# Nanobody edits against a Thermofilum Mrr domain protein

The target is a restriction endonuclease type IV Mrr domain-containing protein from Thermofilum sp., with the sequence: MVADLSPLYAVKATLEKSGFKVLENPTIRGLSGFEHGFDFVAIKEGRRIAISIKRAEPLPIALELAKALDVEDEVIIAVYGTLPFGLQAPGNKGRVKLVEFLEASELEEKLLDALA

The starting binder is a 126-residue nanobody (VHH): EVQLVESGGGLVQAGDSLRLSCTASGRTDSLILMAWFRQAPGKEREFVSVIVPALEFIDYADSVRGRFSISADSAKNTVYLQMNSLKPEDTAVYYCAVLLLSDLSAGKLTRDSLHWGQGTQVTVSS

In silico complex, binder last:
């Protein structure tokens, strides 16, 4: 069962199953010139998506979001844990998305929805 | 050098409200993340609230959720904390913290990457 595997494996498997080429632990050069690390970059037909996995802790998530402002790529932050109501902030459905999950079994559907 | 000036603290009664402000001045480029922390005597500094205005992201510590509200005026480089229904447990020195756009080039981002104010005392009597 994927619940006992790292969330990293579940995310990678879902992306590959969806036809993305997945790079592990890549960096993306930001607008600032700094090279930002992500858990994955997923590439399919000219689309490039950076993915990070974080626990549901407010400051670490906010810092990762700040990092996402420095790149032009689509960014998905997969958050392990429960987010409070309204955390997704209205209008944050474009380039940068938060996807919450409590177990790996939820992640495939939720990640596929965010990829759409 | 960025300078952060907090204001709005004071002595109030349980159930009262206060509004804290923090203005960044000096060498400021865009404030991309703004936060409030607090430190009660004998305790570690703890997270209170954070805002990333460009992404409309706001979050709170569980202990203040529903009572405190963070907002920002990015044009004025100012962050606010509206504190309602104050309790004696909210007594602390409140610190403003910010992350500047230029800080993104400095390396990995942690709480130590933030610029900190000097703090403002909030005392809530029972």

The site centers on a largely hydrophobic helical stretch of the target, from Pro58 to Asp70. At the start, the binder's CDR1 lies against target Ala62, Leu63 and Ala66, and CDR3 touches Leu63 and Asp70. CDR2 covers target Pro58, Ile61, Ala62, Leu65 and Leu69 and reaches Leu87 and Leu98. Numbering is sequential along each chain and follows no antibody scheme.

All structures and binding effects here are computed and would need experiments to confirm them. Each design adds an edit to the reference, which is the best design so far.

1. Model output for L33F: impaired binding to the target. Leu33 in CDR1 rests on target Ala62 and Leu63. Phenylalanine keeps both contacts and reaches target Leu59, but binder Leu109 loses its contact with Leu63. The larger ring probably crowds a patch that CDR1 and CDR3 share. The starting design remains the reference.

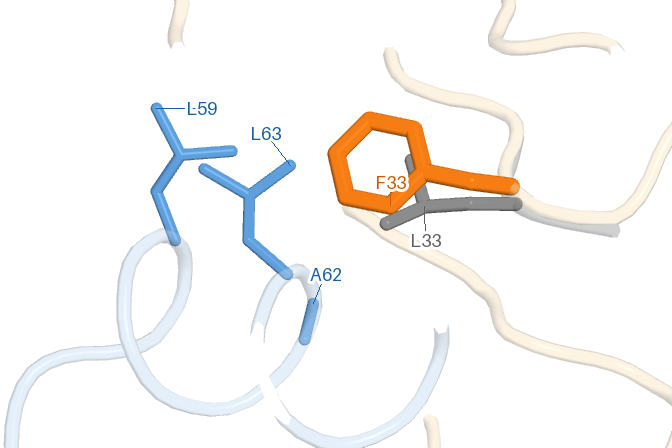
L33F, with the old side chain in gray, the new one in orange and target Leu59, Ala62 and Leu63 in blue. In every panel, a dashed line is a polar contact in that particular model; the text counts only contacts that most of the models share.

2. L99D is predicted to leave the nanobody a much weaker binder. Leu99 in CDR3 only grazes target Leu63 and Ala66, and aspartate grazes Leu63 alone. So small a change in contacts does not explain the loss. A charge in hydrophobic surroundings may be costly, or the leucine may support the loop's shape. Leu99 stays.

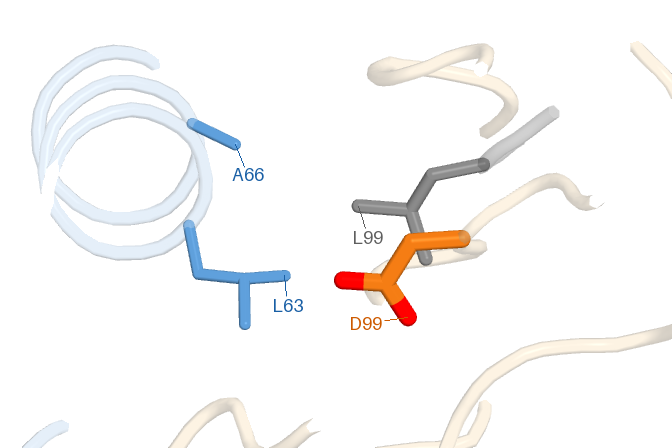
L99D beside target Leu63 and Ala66.

3. If T110V is tested, it is expected to come out about level with the reference. Threonine and valine have similar shapes, and either one just brushes target Leu63 from CDR3, which suggests that the hydroxyl matters little. Elsewhere, binder Phe57 picks up target Ala89, and binder Ile58 gains packing and a backbone hydrogen bond with target Gln88. These contacts bring no clear net benefit, and the edit is not kept.

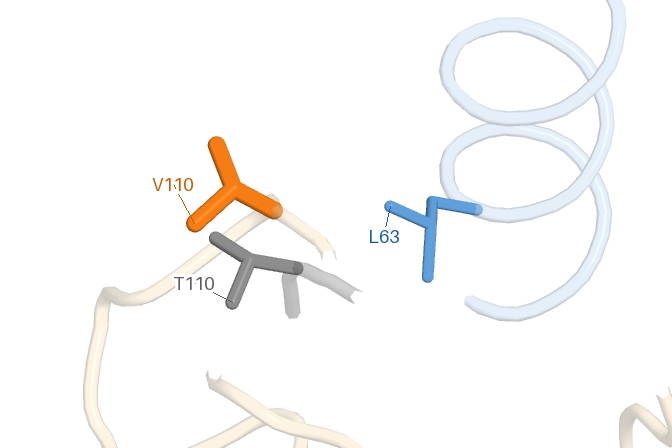
T110V beside target Leu63.

4. For I32W, the predicted effect on binding is strongly unfavorable. Ile32 in CDR1 sits against target Ala66, whereas tryptophan spreads over Ala66, Leu69 and Asp70. The wider contact does not account for the result, though the bulky indole may fit poorly between the loop and the helix. The reference is unchanged.

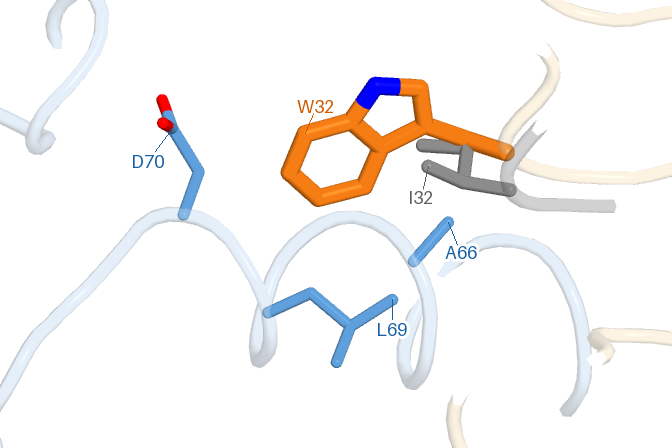
I32W with target Ala66, Leu69 and Asp70.

5. The sequence containing L55P is predicted to bind the target more loosely. Leu55 in CDR2 nestles against target Leu65 and Leu69. Proline keeps Leu69 but trades Leu65 for target Pro90, and neighboring binder Ala54 loses Leu69. Proline's shorter reach and constrained backbone probably spoil the fit to this pair of leucines. The edit is dropped.

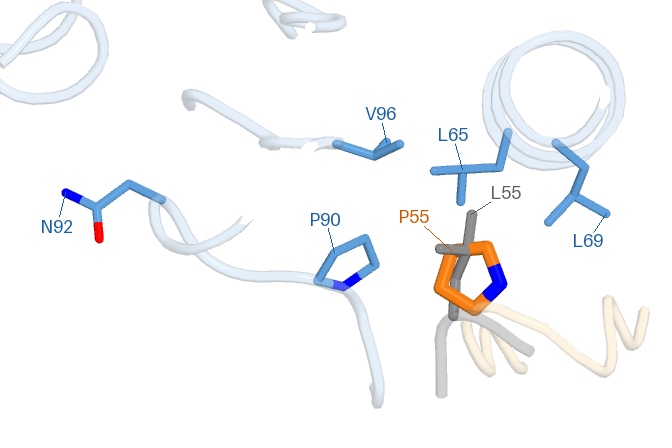
L55P among target Leu65, Leu69, Pro90, Asn92 and Val96.

6. Model output for L33Y: severely impaired binding. Leucine contacts target Ala62 and Leu63, but the tyrosine design cannot be placed reliably on the target, so its contacts are unknown. Together with L33F, this suggests that an aromatic ring is too large here, and a hydroxyl facing nonpolar surface may add to the cost. Leu33 stays.

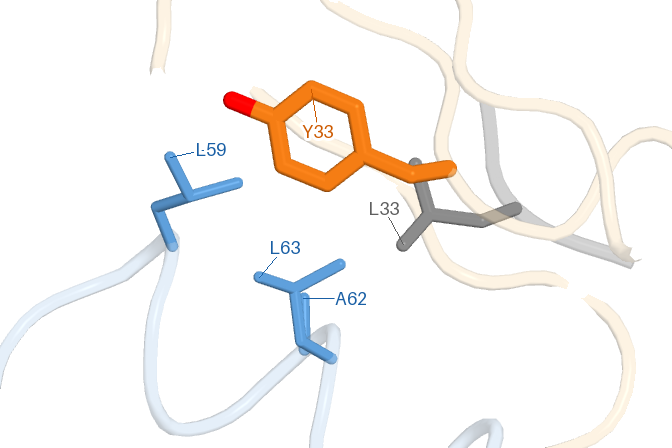
L33Y with target Leu59, Ala62 and Leu63.

7. F57E leaves the nanobody a far weaker binder in the prediction. Phe57 in CDR2 fills a hydrophobic patch formed by target Ile61, Ala62, Leu65, Leu87 and Leu98. With glutamate, no dependable binding arrangement emerges. The likely reason is that a central anchor is replaced by a charged group that prefers water. The reference keeps Phe57.

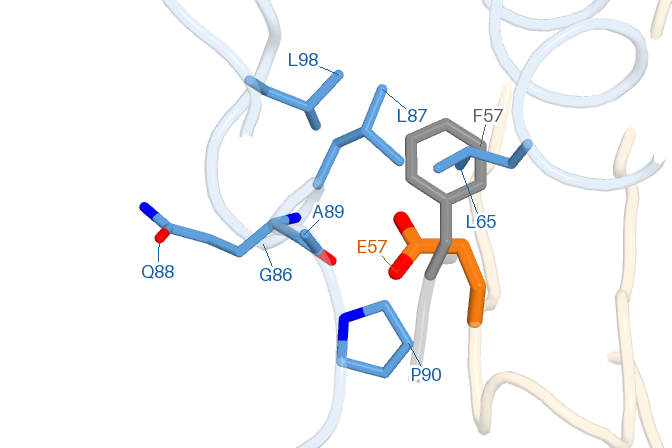
F57E near target Leu65, Leu87, Gln88, Ala89 and Leu98.

8. If T110F is tested, it is expected to fall far behind the reference. Binder Thr110 only skims target Leu63, while phenylalanine presses against both Leu59 and Leu63. Binder Leu109 loses its contact with Leu63, as it does with L33F. The ring seems to gain its place at the expense of existing packing, and the edit is discarded.

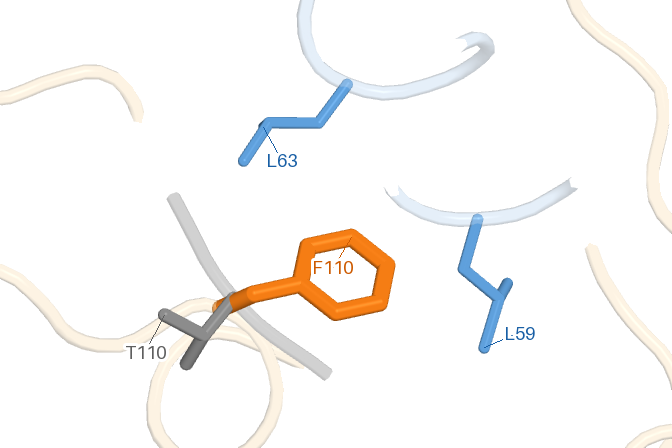
T110F with target Leu59 and Leu63.

9. For L104W, the computed effect on binding is unfavorable. Leu104 in CDR3 touches target Asp70. Tryptophan adds target Phe34, His36, Ala66 and Lys67, and binder framework residues Phe37 and Phe47 gain contact with target Leu59. These additions do not explain the decline, although making room for the indole could strain the loop or shift the binder. Leu104 stays.

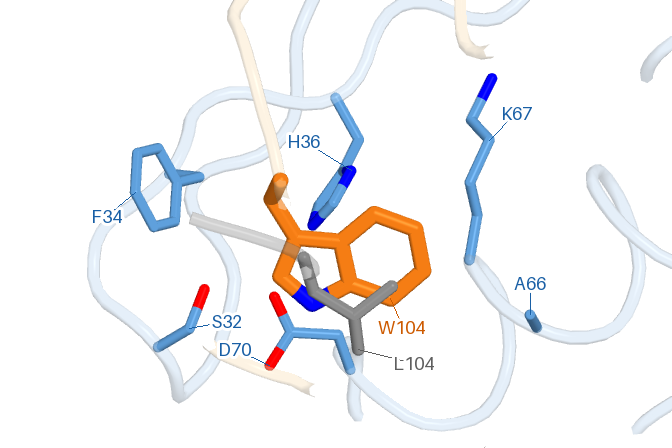
L104W among target Ser32, Phe34, His36, Ala66, Lys67 and Asp70.

10. The sequence containing E56G is predicted to bind the target more tightly. Glu56 in CDR2 has only glancing contact with target Ala89 and Gly91, and glycine lies just as lightly against Gln88 and Ala89. Its neighbors change more: binder Phe57 gains target Ala89, and binder Ile58 packs against target Gln88 and forms a backbone-to-backbone hydrogen bond with it. Glycine may let CDR2 settle along this target loop. The same contacts appear with T110V without a benefit, however, so removing the charge or easing backbone strain may also matter. This design becomes the reference.

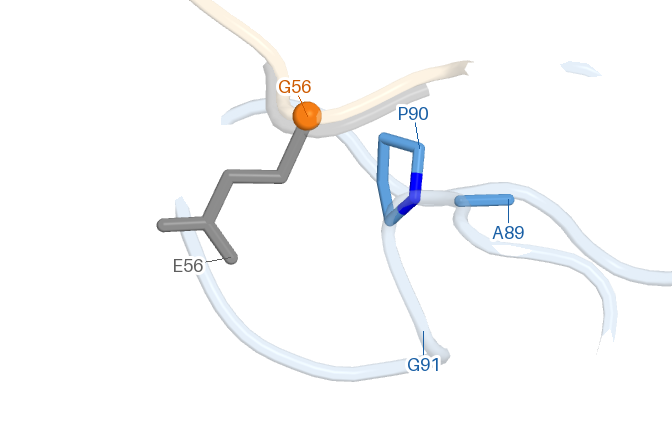
E56G beside target Ala89, Pro90 and Gly91.

11. Model output for L104I: essentially unaltered binding. Isoleucine touches target Asp70 just as binder Leu104 does. Given the tryptophan result, the position appears more sensitive to size than to where the side chain branches. The reference keeps leucine and still carries only E56G.

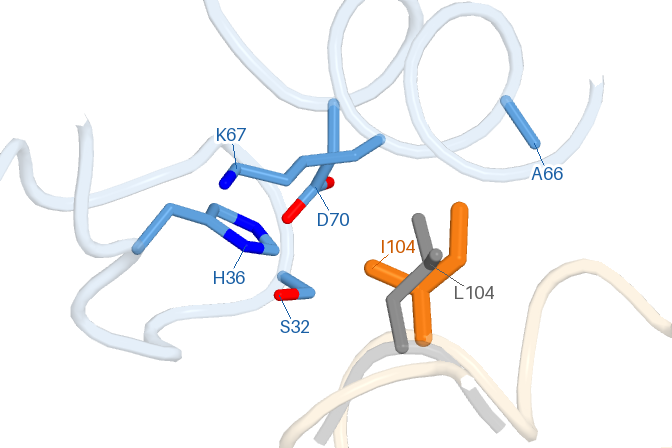
L104I among target Ser32, His36, Ala66, Lys67 and Asp70.

12. I58T is predicted to leave the nanobody a weaker binder. Ile58 in CDR2 has both packing and a backbone hydrogen bond with target Gln88. Threonine loses both and merely brushes target Leu87. Although the bond involves only main-chain atoms, the side chain may help hold them in position, and a smaller, more polar one may do this less well. Ile58 stays.

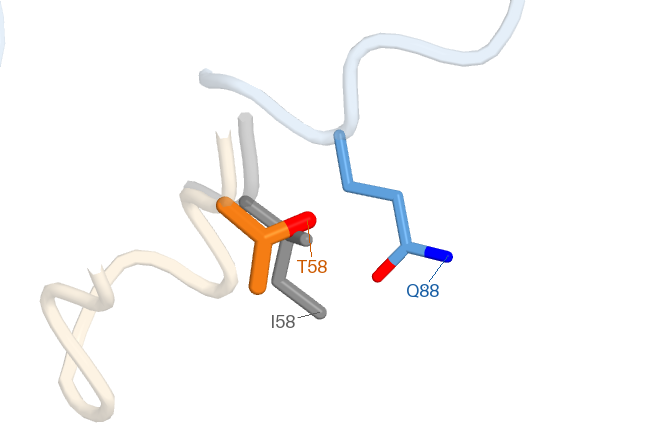
I58T beside target Gln88.

13. If I58R is tested, it is expected to come out behind the reference. Arginine preserves isoleucine's packing and backbone bond with target Gln88 and adds a further hydrogen bond to it, while binder Phe57 gains target Pro90. The contacts give no reason for the loss. Since threonine also falls short, the position may prefer a nonpolar side chain. The edit is not kept.

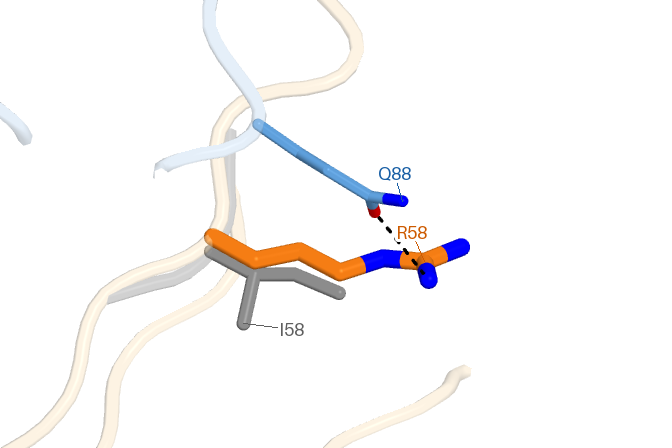
I58R beside target Gln88.

14. For V50T, the modelled effect on binding is unfavorable. Val50 in CDR2 lies against target Pro58 and Ala62, and threonine keeps both contacts. With the shape nearly unchanged, polarity is the likely cause: a hydroxyl replaces a methyl group against side chains that offer it no hydrogen bond. Val50 stays.

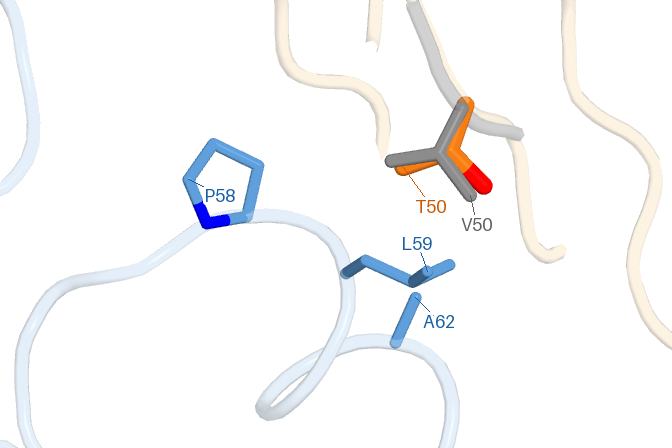
V50T with target Pro58, Leu59 and Ala62.

15. The sequence containing D59M is computed to bind more loosely. Asp59 in CDR2 contacts target Pro58 and Leu87, and methionine extends this to target Leu83 and Pro84. Binder Arg111 and Leu114 also gain contact with target Leu59. The added packing leaves the outcome unexplained, though the short, charged aspartate may suit a partly exposed position better than a long, flexible chain. The reference is unchanged.

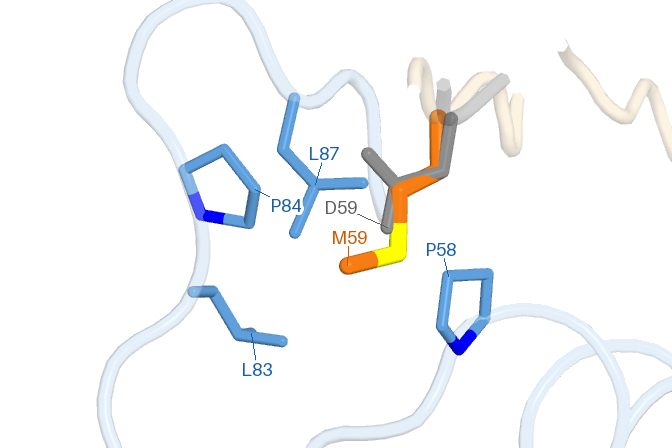
D59M with target Pro58, Leu83, Pro84 and Leu87.

16. Model output for T110Y: impaired binding to the target. Tyrosine turns threonine's faint contact with target Leu63 into close packing, and binder Leu101 gains target Asp70. Both aromatic residues tried at position 110 fare worse than their references while valine is neutral, which suggests that CDR3 accommodates a small side chain best here. Thr110 stays.

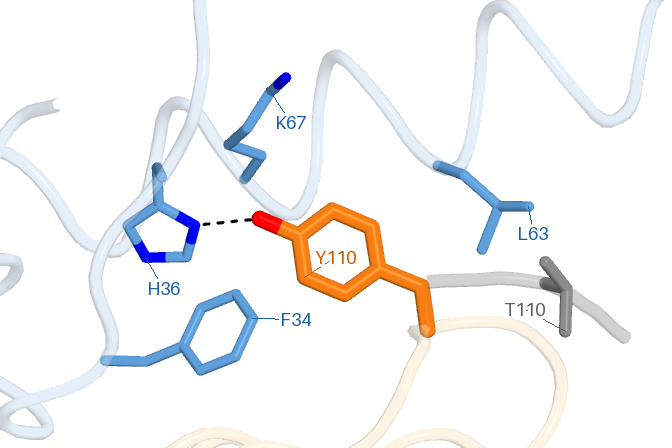
T110Y, with the old binder laid onto the new pose, near target Phe34, His36, Leu63 and Lys67.

17. K108P is predicted to leave the nanobody a stronger binder. Lys108 in CDR3 has no persistent contact with the target, whereas proline rests against target Phe34. Binder Ser105 gains target Ser32 and binder Arg111 gains target Leu59, while binder Ile32 loses target Ala66. Proline often packs well against aromatic rings, and its rigidity may also hold CDR3 in a shape suited to this surface. This design, carrying E56G and K108P, becomes the reference.

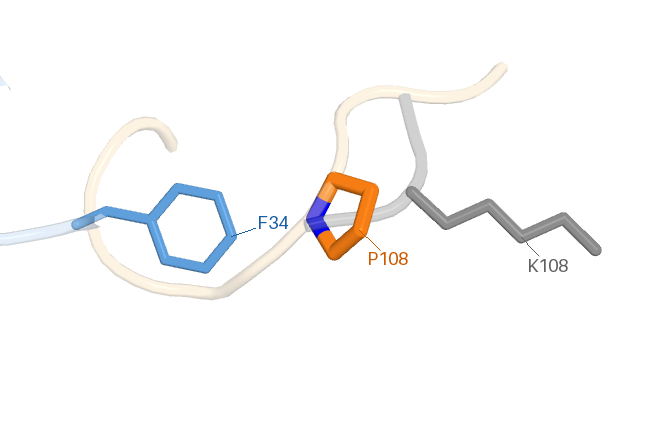
K108P beside target Phe34.

18. If L114I is tested, it is expected to trail the reference. In the reference, Leu114 of CDR3 packs against target Leu59, but isoleucine only grazes Leu59 and Leu63. A backbone hydrogen bond between binder Gly56 and target Ala89 also disappears. Branching closer to the backbone probably weakens the local fit and may shift the binder enough to affect CDR2. Leu114 stays.

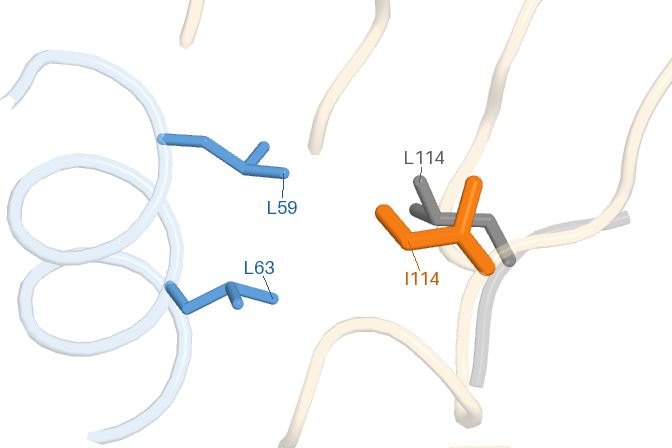
L114I with target Leu59 and Leu63.

The best design overall is design 17, which carries E56G and K108P. It has a confidently modelled interface and is predicted to bind far better than the starting nanobody.

Its sequence is: EVQLVESGGGLVQAGDSLRLSCTASGRTDSLILMAWFRQAPGKEREFVSVIVPALGFIDYADSVRGRFSISADSAKNTVYLQMNSLKPEDTAVYYCAVLLLSDLSAGPLTRDSLHWGQGTQVTVSS

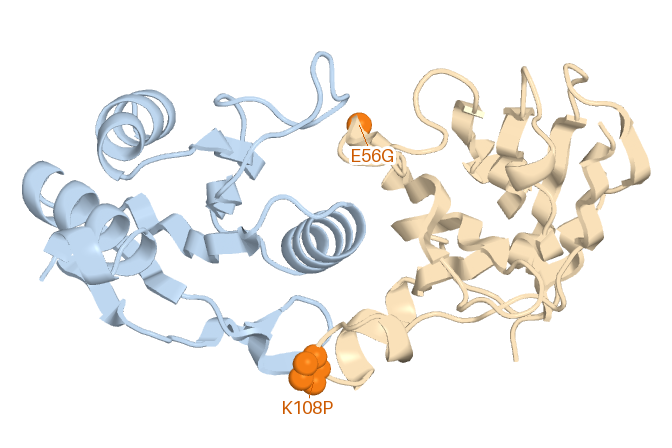
The whole final complex, with the target in pale blue, the binder in pale orange and the E56G and K108P positions as orange spheres.

The predictions favor a binder that covers the target helix with closely fitted nonpolar side chains. Binder Phe57 appears to be the main anchor, lying between the helix and the target loop around Leu87 and Ala89. Around it, the preferred binder residues are aliphatic: Leu33 against target Ala62 and Leu63, Val50 against Pro58 and Ala62, Leu55 against Leu65 and Leu69, and Leu114 against Leu59. Binder Leu99 is also favored despite its light contact.

Along target Gln88 and Ala89, the predictions favor glycine at binder position 56 and isoleucine at 58, both of which make backbone hydrogen bonds in the final design, with aspartate retained at 59. In CDR3 they favor proline at 108 against target Phe34, leucine or isoleucine at 104, and a small residue such as threonine or valine at 110.

They disfavor aromatic bulk at binder positions 32, 33, 104 and 110, polar or charged replacements at 50, 57, 58 and 99, and proline at 55. Larger side chains repeatedly touch more of this target while lowering predicted binding, so matching size and polarity is a better guide than adding contacts.